# Editing a minibinder against a Hymenobacter transporter

The target was a transporter from Hymenobacter.

Target sequence: MWFWTYRSQLQAATARSEAAGYQLQTQRLELSSLYEQALADTRKFSASLGYYEQTGVPQSGAIISQSQRLFRAGEISYLVLIQSLNQAFAIQNTYLTTIRDYRQALIELNYLRGE

Starting binder: DLEELERVSRRIQALLNHFARLDRDDDDDDDDDDDDERIAEEIFALANALQRYIDDLLNGDDPDSPIDIIRRPLRSAADAIDREDGRRRRARRQ

Structure prediction before any mutation:
């Protein structure tokens, strides 16, 4: 065996070790990017939930109550009633969707934290 | 859980659209007032049940499953609309 054969084997092992290190660093950068994404999503959905809790959900309840009162009084038609209830249900559906999306963002955030 | 709530909300919107379609296709005038009022009351009961569930969520309560709270109102509204749809189809064939 020549000594440059031994040196080549050592250089190949060093290159494999360095390649493994770069793969690990790349993986950590990808996890860091996913973490920042989950954090941004969490902040976005938290702000949306604040709006629905303070304004949207009470508004949907008011639409339902007002529509019922006006319909019983004969002041709105069936068409107007249905349009108003569709508006109220759209608000409710978006709130429920936002809760789901917020919880999914929290689960992702906690997973990336190791929790 | 929340997935069932989304399915329930979509089914409610489908019921409202079905009822609106009956109202648009209906060239009846006065004869259907009692049935339309009854269907509207079932939809109001369903809407109020869902709103109450959402209000409980806002207060940090852990209410029963959405299906358990609104299953009866949802079934009642669906049955009322289906009965009206069937009645109107038979009337058109005469």

All structures and outcomes here were computed, and none was checked by experiment.

## Mutant 1

With p.Ala20Ile in helix 1 and p.Glu41Trp in helix 2, the binder ranked about level with the starting design, which remained the reference. Neither design was placed reliably on the target, so the larger hydrophobic side chains could not be assigned contacts.

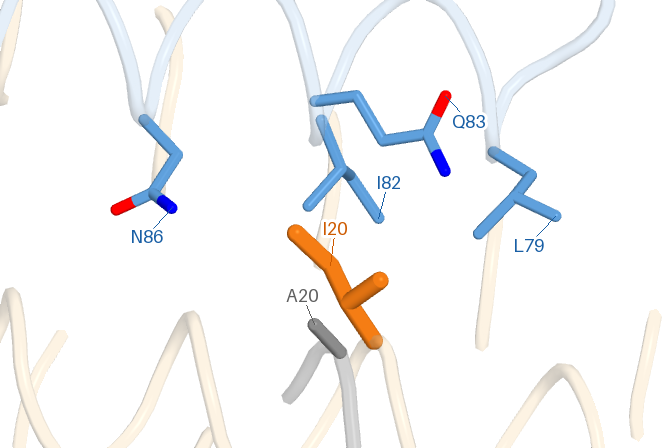
Edit p.Ala20Ile near target Leu79, Ile82 and Asn86, with the old binder overlaid on the new pose (old side chain gray, new orange, target blue). Only one of the repeated predictions is pictured each time, with dashes for its possible hydrogen bonds; the text follows the consensus of the predictions, so the two can differ.

## Mutant 2

The edits p.Glu6Tyr in helix 1 and p.Phe44Arg in helix 2 underperformed in silico and were dropped. One traded a charge for an aromatic ring and the other did the reverse. With both poses uncertain, contacts offered no explanation.

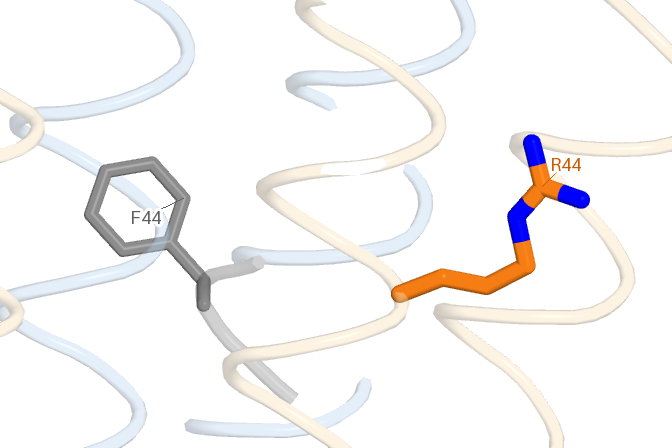
Edit p.Phe44Arg, with the old binder overlaid on the new pose and no target residue near enough to draw.

## Mutant 3

Pairing p.Leu16Ile in helix 1 with p.Ile54Val in helix 2 left the ranking essentially unchanged, and the reference stayed. Both side chains remained aliphatic, and the binding mode remained unresolved.

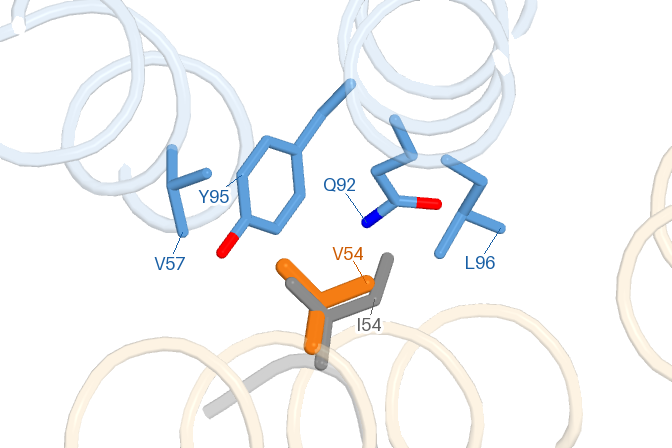
Edit p.Ile54Val among target Val57, Gln92, Tyr95 and Leu96.

## Mutant 4

The combination of p.Leu16Met in helix 1 and p.Asp36Asn in helix 2 ranked higher and became the reference. A credible pose emerged, with binder Met16 against target Asn86 and Phe89, and binder Asn36 against target Tyr78. Flexible methionine may have fitted beside the phenyl ring better than branched leucine, and a neutral amide may have suited the tyrosine better than a carboxylate. Their contributions could not be separated.

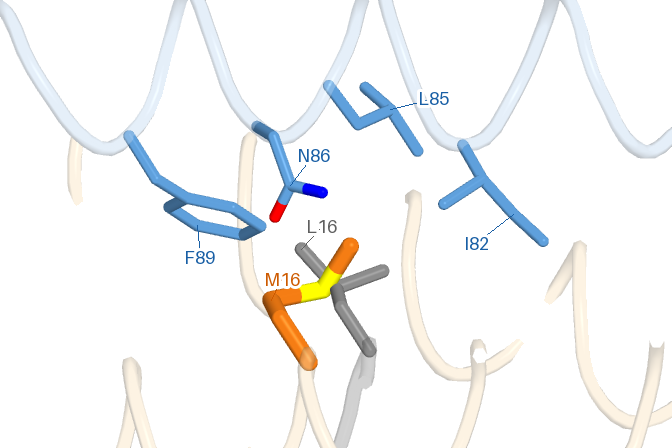
Edit p.Leu16Met beside target Ile82, Leu85, Asn86 and Phe89.

## Mutant 5

The helix 2 edits p.Leu50Asn and p.Gln51Ser were disfavored by the calculation and discarded. In the reference, binder Leu50 lay against target Gln92 and Leu96, while binder Gln51 hydrogen-bonded to target Ser60, Gln92 and the Val57 backbone. The mutant had no dependable pose, perhaps because asparagine offered less nonpolar surface and serine was too short to reach those partners.

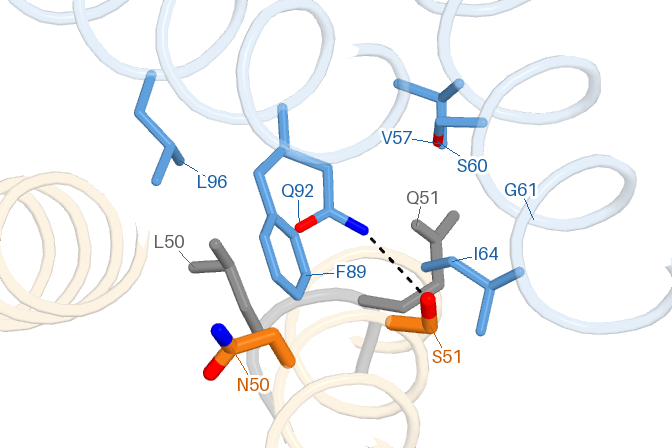
Edits p.Leu50Asn and p.Gln51Ser near target Val57, Ser60, Gln92 and Leu96.

## Mutant 6

With p.Leu2Asp in helix 1 and p.Leu50His in helix 2, the design was expected to be a weaker binder and was not kept. Binder Leu2 had rested against target Arg100 and Arg103. Although aspartate could in principle pair with arginine, the pose became uncertain. Loss of leucine packing at either edited position was a plausible cause.

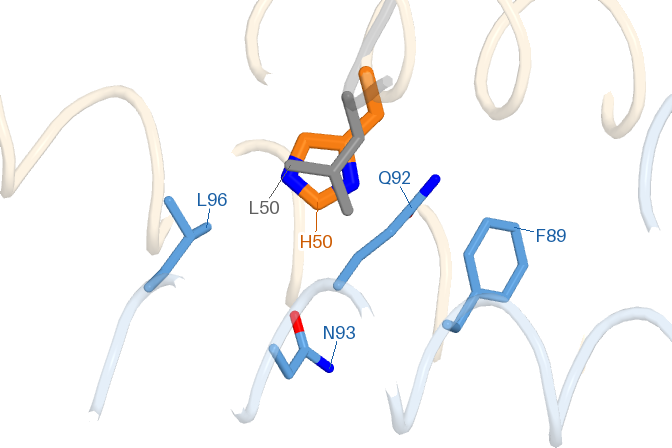
Edit p.Leu50His beside target Phe89, Gln92, Asn93 and Leu96.

## Mutant 7

The edits p.Phe19Leu in helix 1 and p.Asp64Pro in a loop outperformed the reference in silico by a wide margin, and both were carried forward. Binder Leu19 met target Ile82 as phenylalanine had, and position 64 made no consistent target contact before or after.

The gains appeared earlier in helix 1: binder Leu2 reached target Ile99, binder Leu5 met target Leu96, and binder Ser9 hydrogen-bonded to target Asn93. The smaller leucine may have let that helix settle closer, or proline may have stiffened the loop. Neither edit was tested alone.

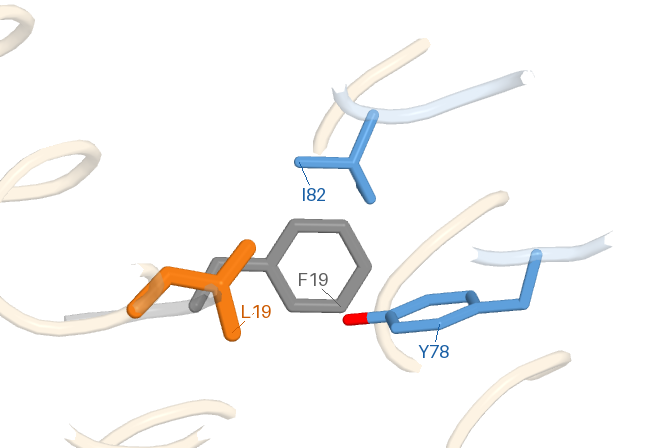
Edit p.Phe19Leu next to target Tyr78 and Ile82.

## Mutant 8

Adding p.Asp1Met at the N-terminus and p.Ala20Glu in helix 1 gave a mutant that ranked far lower and was set aside. Neither position had engaged the target consistently, and now Met1 only grazed target Arg103 and Glu20 target Asn86. Despite some new contacts elsewhere, binder Leu2, Glu6 and Ala40 lost their packing with target Ile99, Arg100 and Tyr78, respectively. Marginal additions apparently came at the cost of established packing.

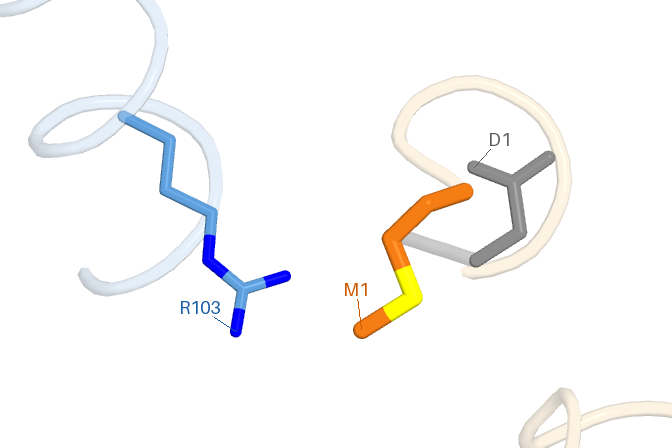
Edit p.Asp1Met near target Arg103, with the old binder overlaid on the new pose.

## Mutant 9

The pair p.Leu50Asn in helix 2 and p.Leu74Arg in helix 3 was strongly disfavored by the calculation, so the reference stood. Binder Asn50 scarcely reached target Gln92, which leucine had leaned against. The pose moved, and the losses included the hydrogen bond from binder Ser9 to target Asn93. Position 74 had no lasting target contact in either form, although arginine there might have disturbed the binder's own fold.

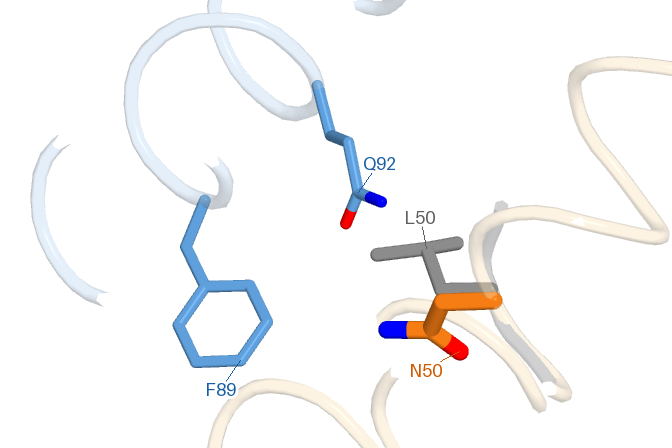
Edit p.Leu50Asn beside target Phe89 and Gln92.

## Mutant 10

With p.Asn36Phe and p.Gln51Tyr in helix 2, the mutant ranked lower and was dropped. Binder Phe36 kept the contact with target Tyr78. Binder Tyr51 lay against target Val57 and Gly61 but lacked glutamine's hydrogen bonds to their backbones and to target Ser60 and Gln92. Binder Ile43 and Leu46 also left target Phe89. The ring probably could not replace an amide that both donated and accepted hydrogen bonds in that space.

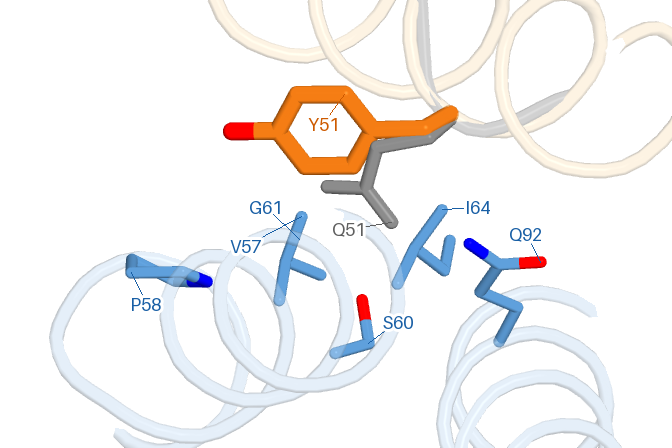
Edit p.Gln51Tyr among target Val57, Ser60, Gly61 and Gln92.

## Mutant 11

The edits p.Ile12Phe in helix 1 and p.Ala40Leu in helix 2 underperformed heavily in silico and were not retained. Binder Phe12 stayed on target Phe89, while binder Leu40 added target Leu81 to alanine's partners, Phe71 and Tyr78. Hydrogen bonds formed elsewhere, but binder Leu19 lost target Ile82 and binder Asn36 lost target Tyr78. The extra bulk may have pushed those neighbors away.

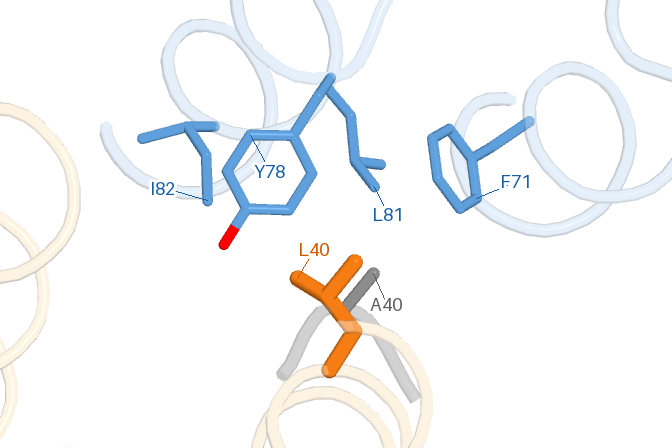
Edit p.Ala40Leu among target Phe71, Tyr78, Leu81 and Ile82.

## Mutant 12

Carrying p.Leu2Glu in helix 1 and p.Asn36Tyr in helix 2, this mutant was expected to be a much weaker binder and was discarded. Binder Glu2 kept target Arg100 but lost Ile99 and Arg103, while binder Tyr36 still met target Tyr78. As with aspartate earlier, the result suggested that nonpolar packing at position 2 mattered more than an opposite charge near the arginines, though both acids came with another edit.

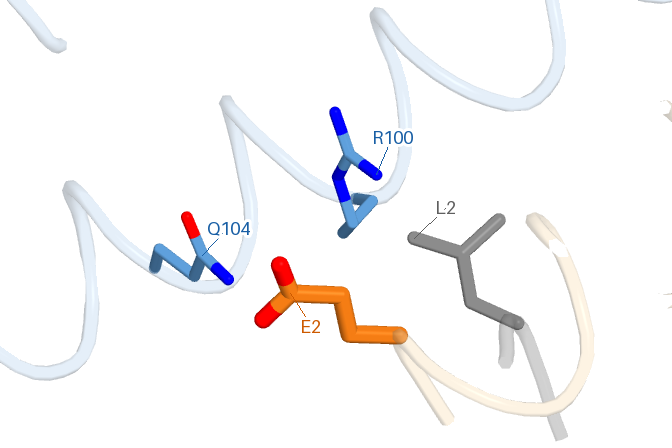
Edit p.Leu2Glu near target Arg100 and Gln104, with the old binder overlaid on the new pose.

## Mutant 13

The helix 2 pair p.Glu37Ile and p.Ala47His ranked far below the reference, which stayed. Binder Ile37 engaged target Phe71 more fully than glutamate had. Binder His47 retained target Ile64 and Phe89 and added hydrogen bonds to target Gln92 and the Leu85 backbone. However, binder Met16 and Ile43 lost target Phe89, suggesting that histidine crowded a site where alanine had left room.

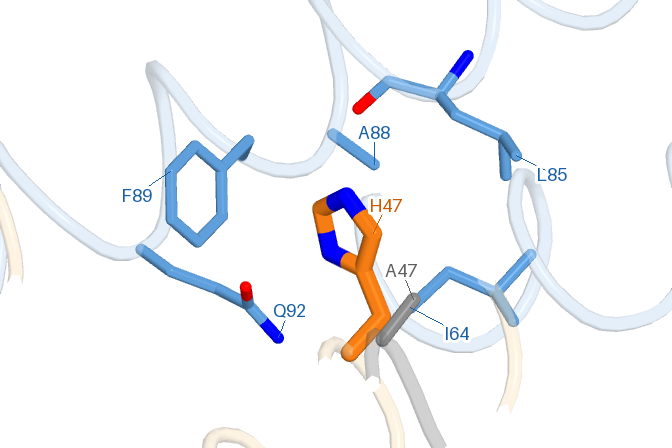
Edit p.Ala47His among target Ile64, Leu85, Phe89 and Gln92.

## Mutant 14

Together, p.Leu46Ala and p.Leu50Ser in helix 2 were sharply disfavored by the calculation and dropped. Binder Ala46 only brushed target Phe89, and binder Ser50 replaced packing against target Gln92 with a hydrogen bond. Helix 1 gained polar contacts, but binder Leu2 lost target Arg100 and binder Leu19 lost target Ile82. The new hydrogen bonds apparently did not repay the lost hydrophobic surface.

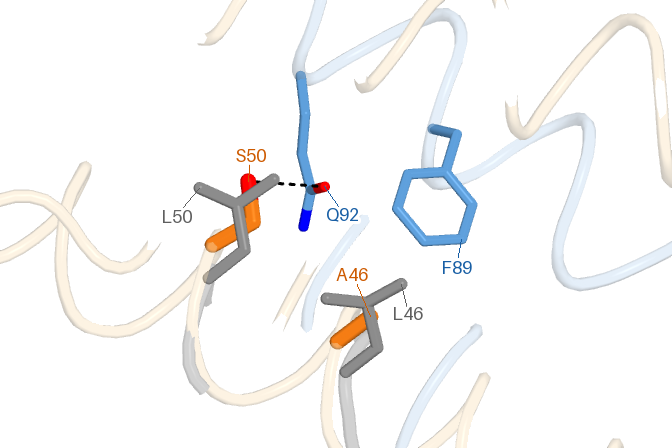
Edits p.Leu46Ala and p.Leu50Ser beside target Phe89 and Gln92.

## Mutant 15

With p.Ile12Tyr in helix 1 and p.Leu46Glu in helix 2, the design greatly underperformed in silico and was not kept. Both original side chains had contacted target Phe89, and the mutant could not be placed reliably. A bulky phenol and a charge that is costly to bury probably made a poor surface for that ring.

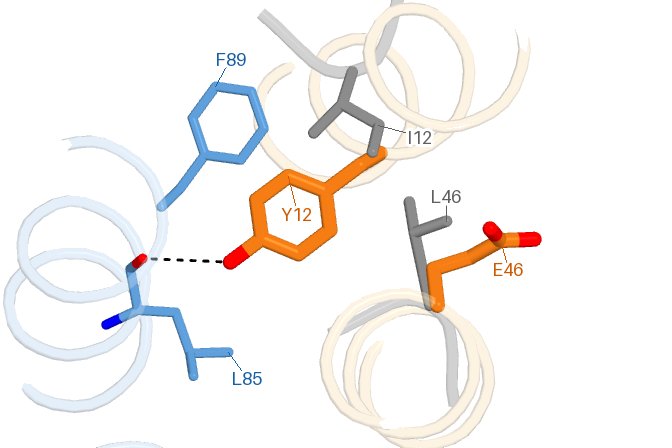
Edits p.Ile12Tyr and p.Leu46Glu near target Leu85 and Phe89.

## Mutant 16

The edits p.Asp23Ala in helix 1 and p.Asn48Pro in helix 2 ranked much lower and were discarded. Binder Asp23 had only skimmed target Tyr78 and Leu79, and binder Asn48 target Ile64 and Gln68, yet the pose became uncertain. Such light contacts explained little. Proline, which lacks a backbone amide hydrogen, may have disrupted helix 2.

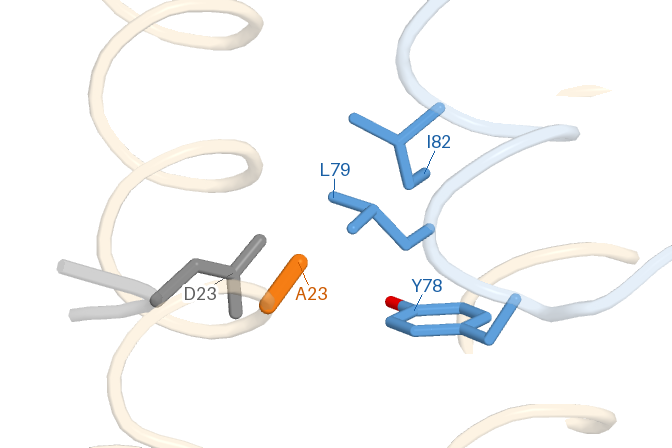
Edit p.Asp23Ala near target Tyr78, Leu79 and Ile82.

## What the predictions favored

Mutant 7 was the best design overall. It carried p.Leu16Met, p.Phe19Leu, p.Asp36Asn and p.Asp64Pro, ranked far above the start and had a confidently predicted interface.

Final binder: DLEELERVSRRIQALMNHLARLDRDDDDDDDDDDDNERIAEEIFALANALQRYIDDLLNGDDPPSPIDIIRRPLRSAADAIDREDGRRRRARRQ

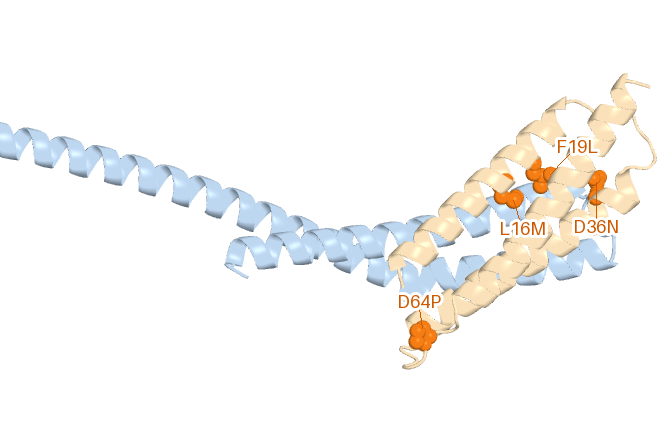
The final complex, with the target pale blue, the binder pale orange and side chains that differ from the start as orange spheres.

The predictions favored two binder helices presenting a largely hydrophobic face. Binder Ile12, Met16, Ile43, Leu46 and Ala47 surrounded target Phe89, while leucines at 2, 19 and 50 met target Ile99, Ile82 and Gln92, respectively. Aromatic binder Phe44 covered target Phe71, Leu81 and Leu85, and binder Ile54 and Leu58 lay against target Val57 and Tyr95.

The favored polar residues had specific partners. Binder Gln51 bridged target Ser60, Gln92 and nearby backbone, binder Ser9 bonded to target Asn93, and neutral binder Asn36 sat against target Tyr78. Binder Glu6 and Glu41 formed salt bridges with target Arg100 and Arg72, respectively.

The calculations disfavored designs with acids at binder position 2, polar residues at 50, small or charged residues at 46, aromatic rings at 12 or 36, bulk at 40 or 47, serine or tyrosine at 51, or proline within helix 2. Because the edits came in pairs, each of these preferences remained an inference.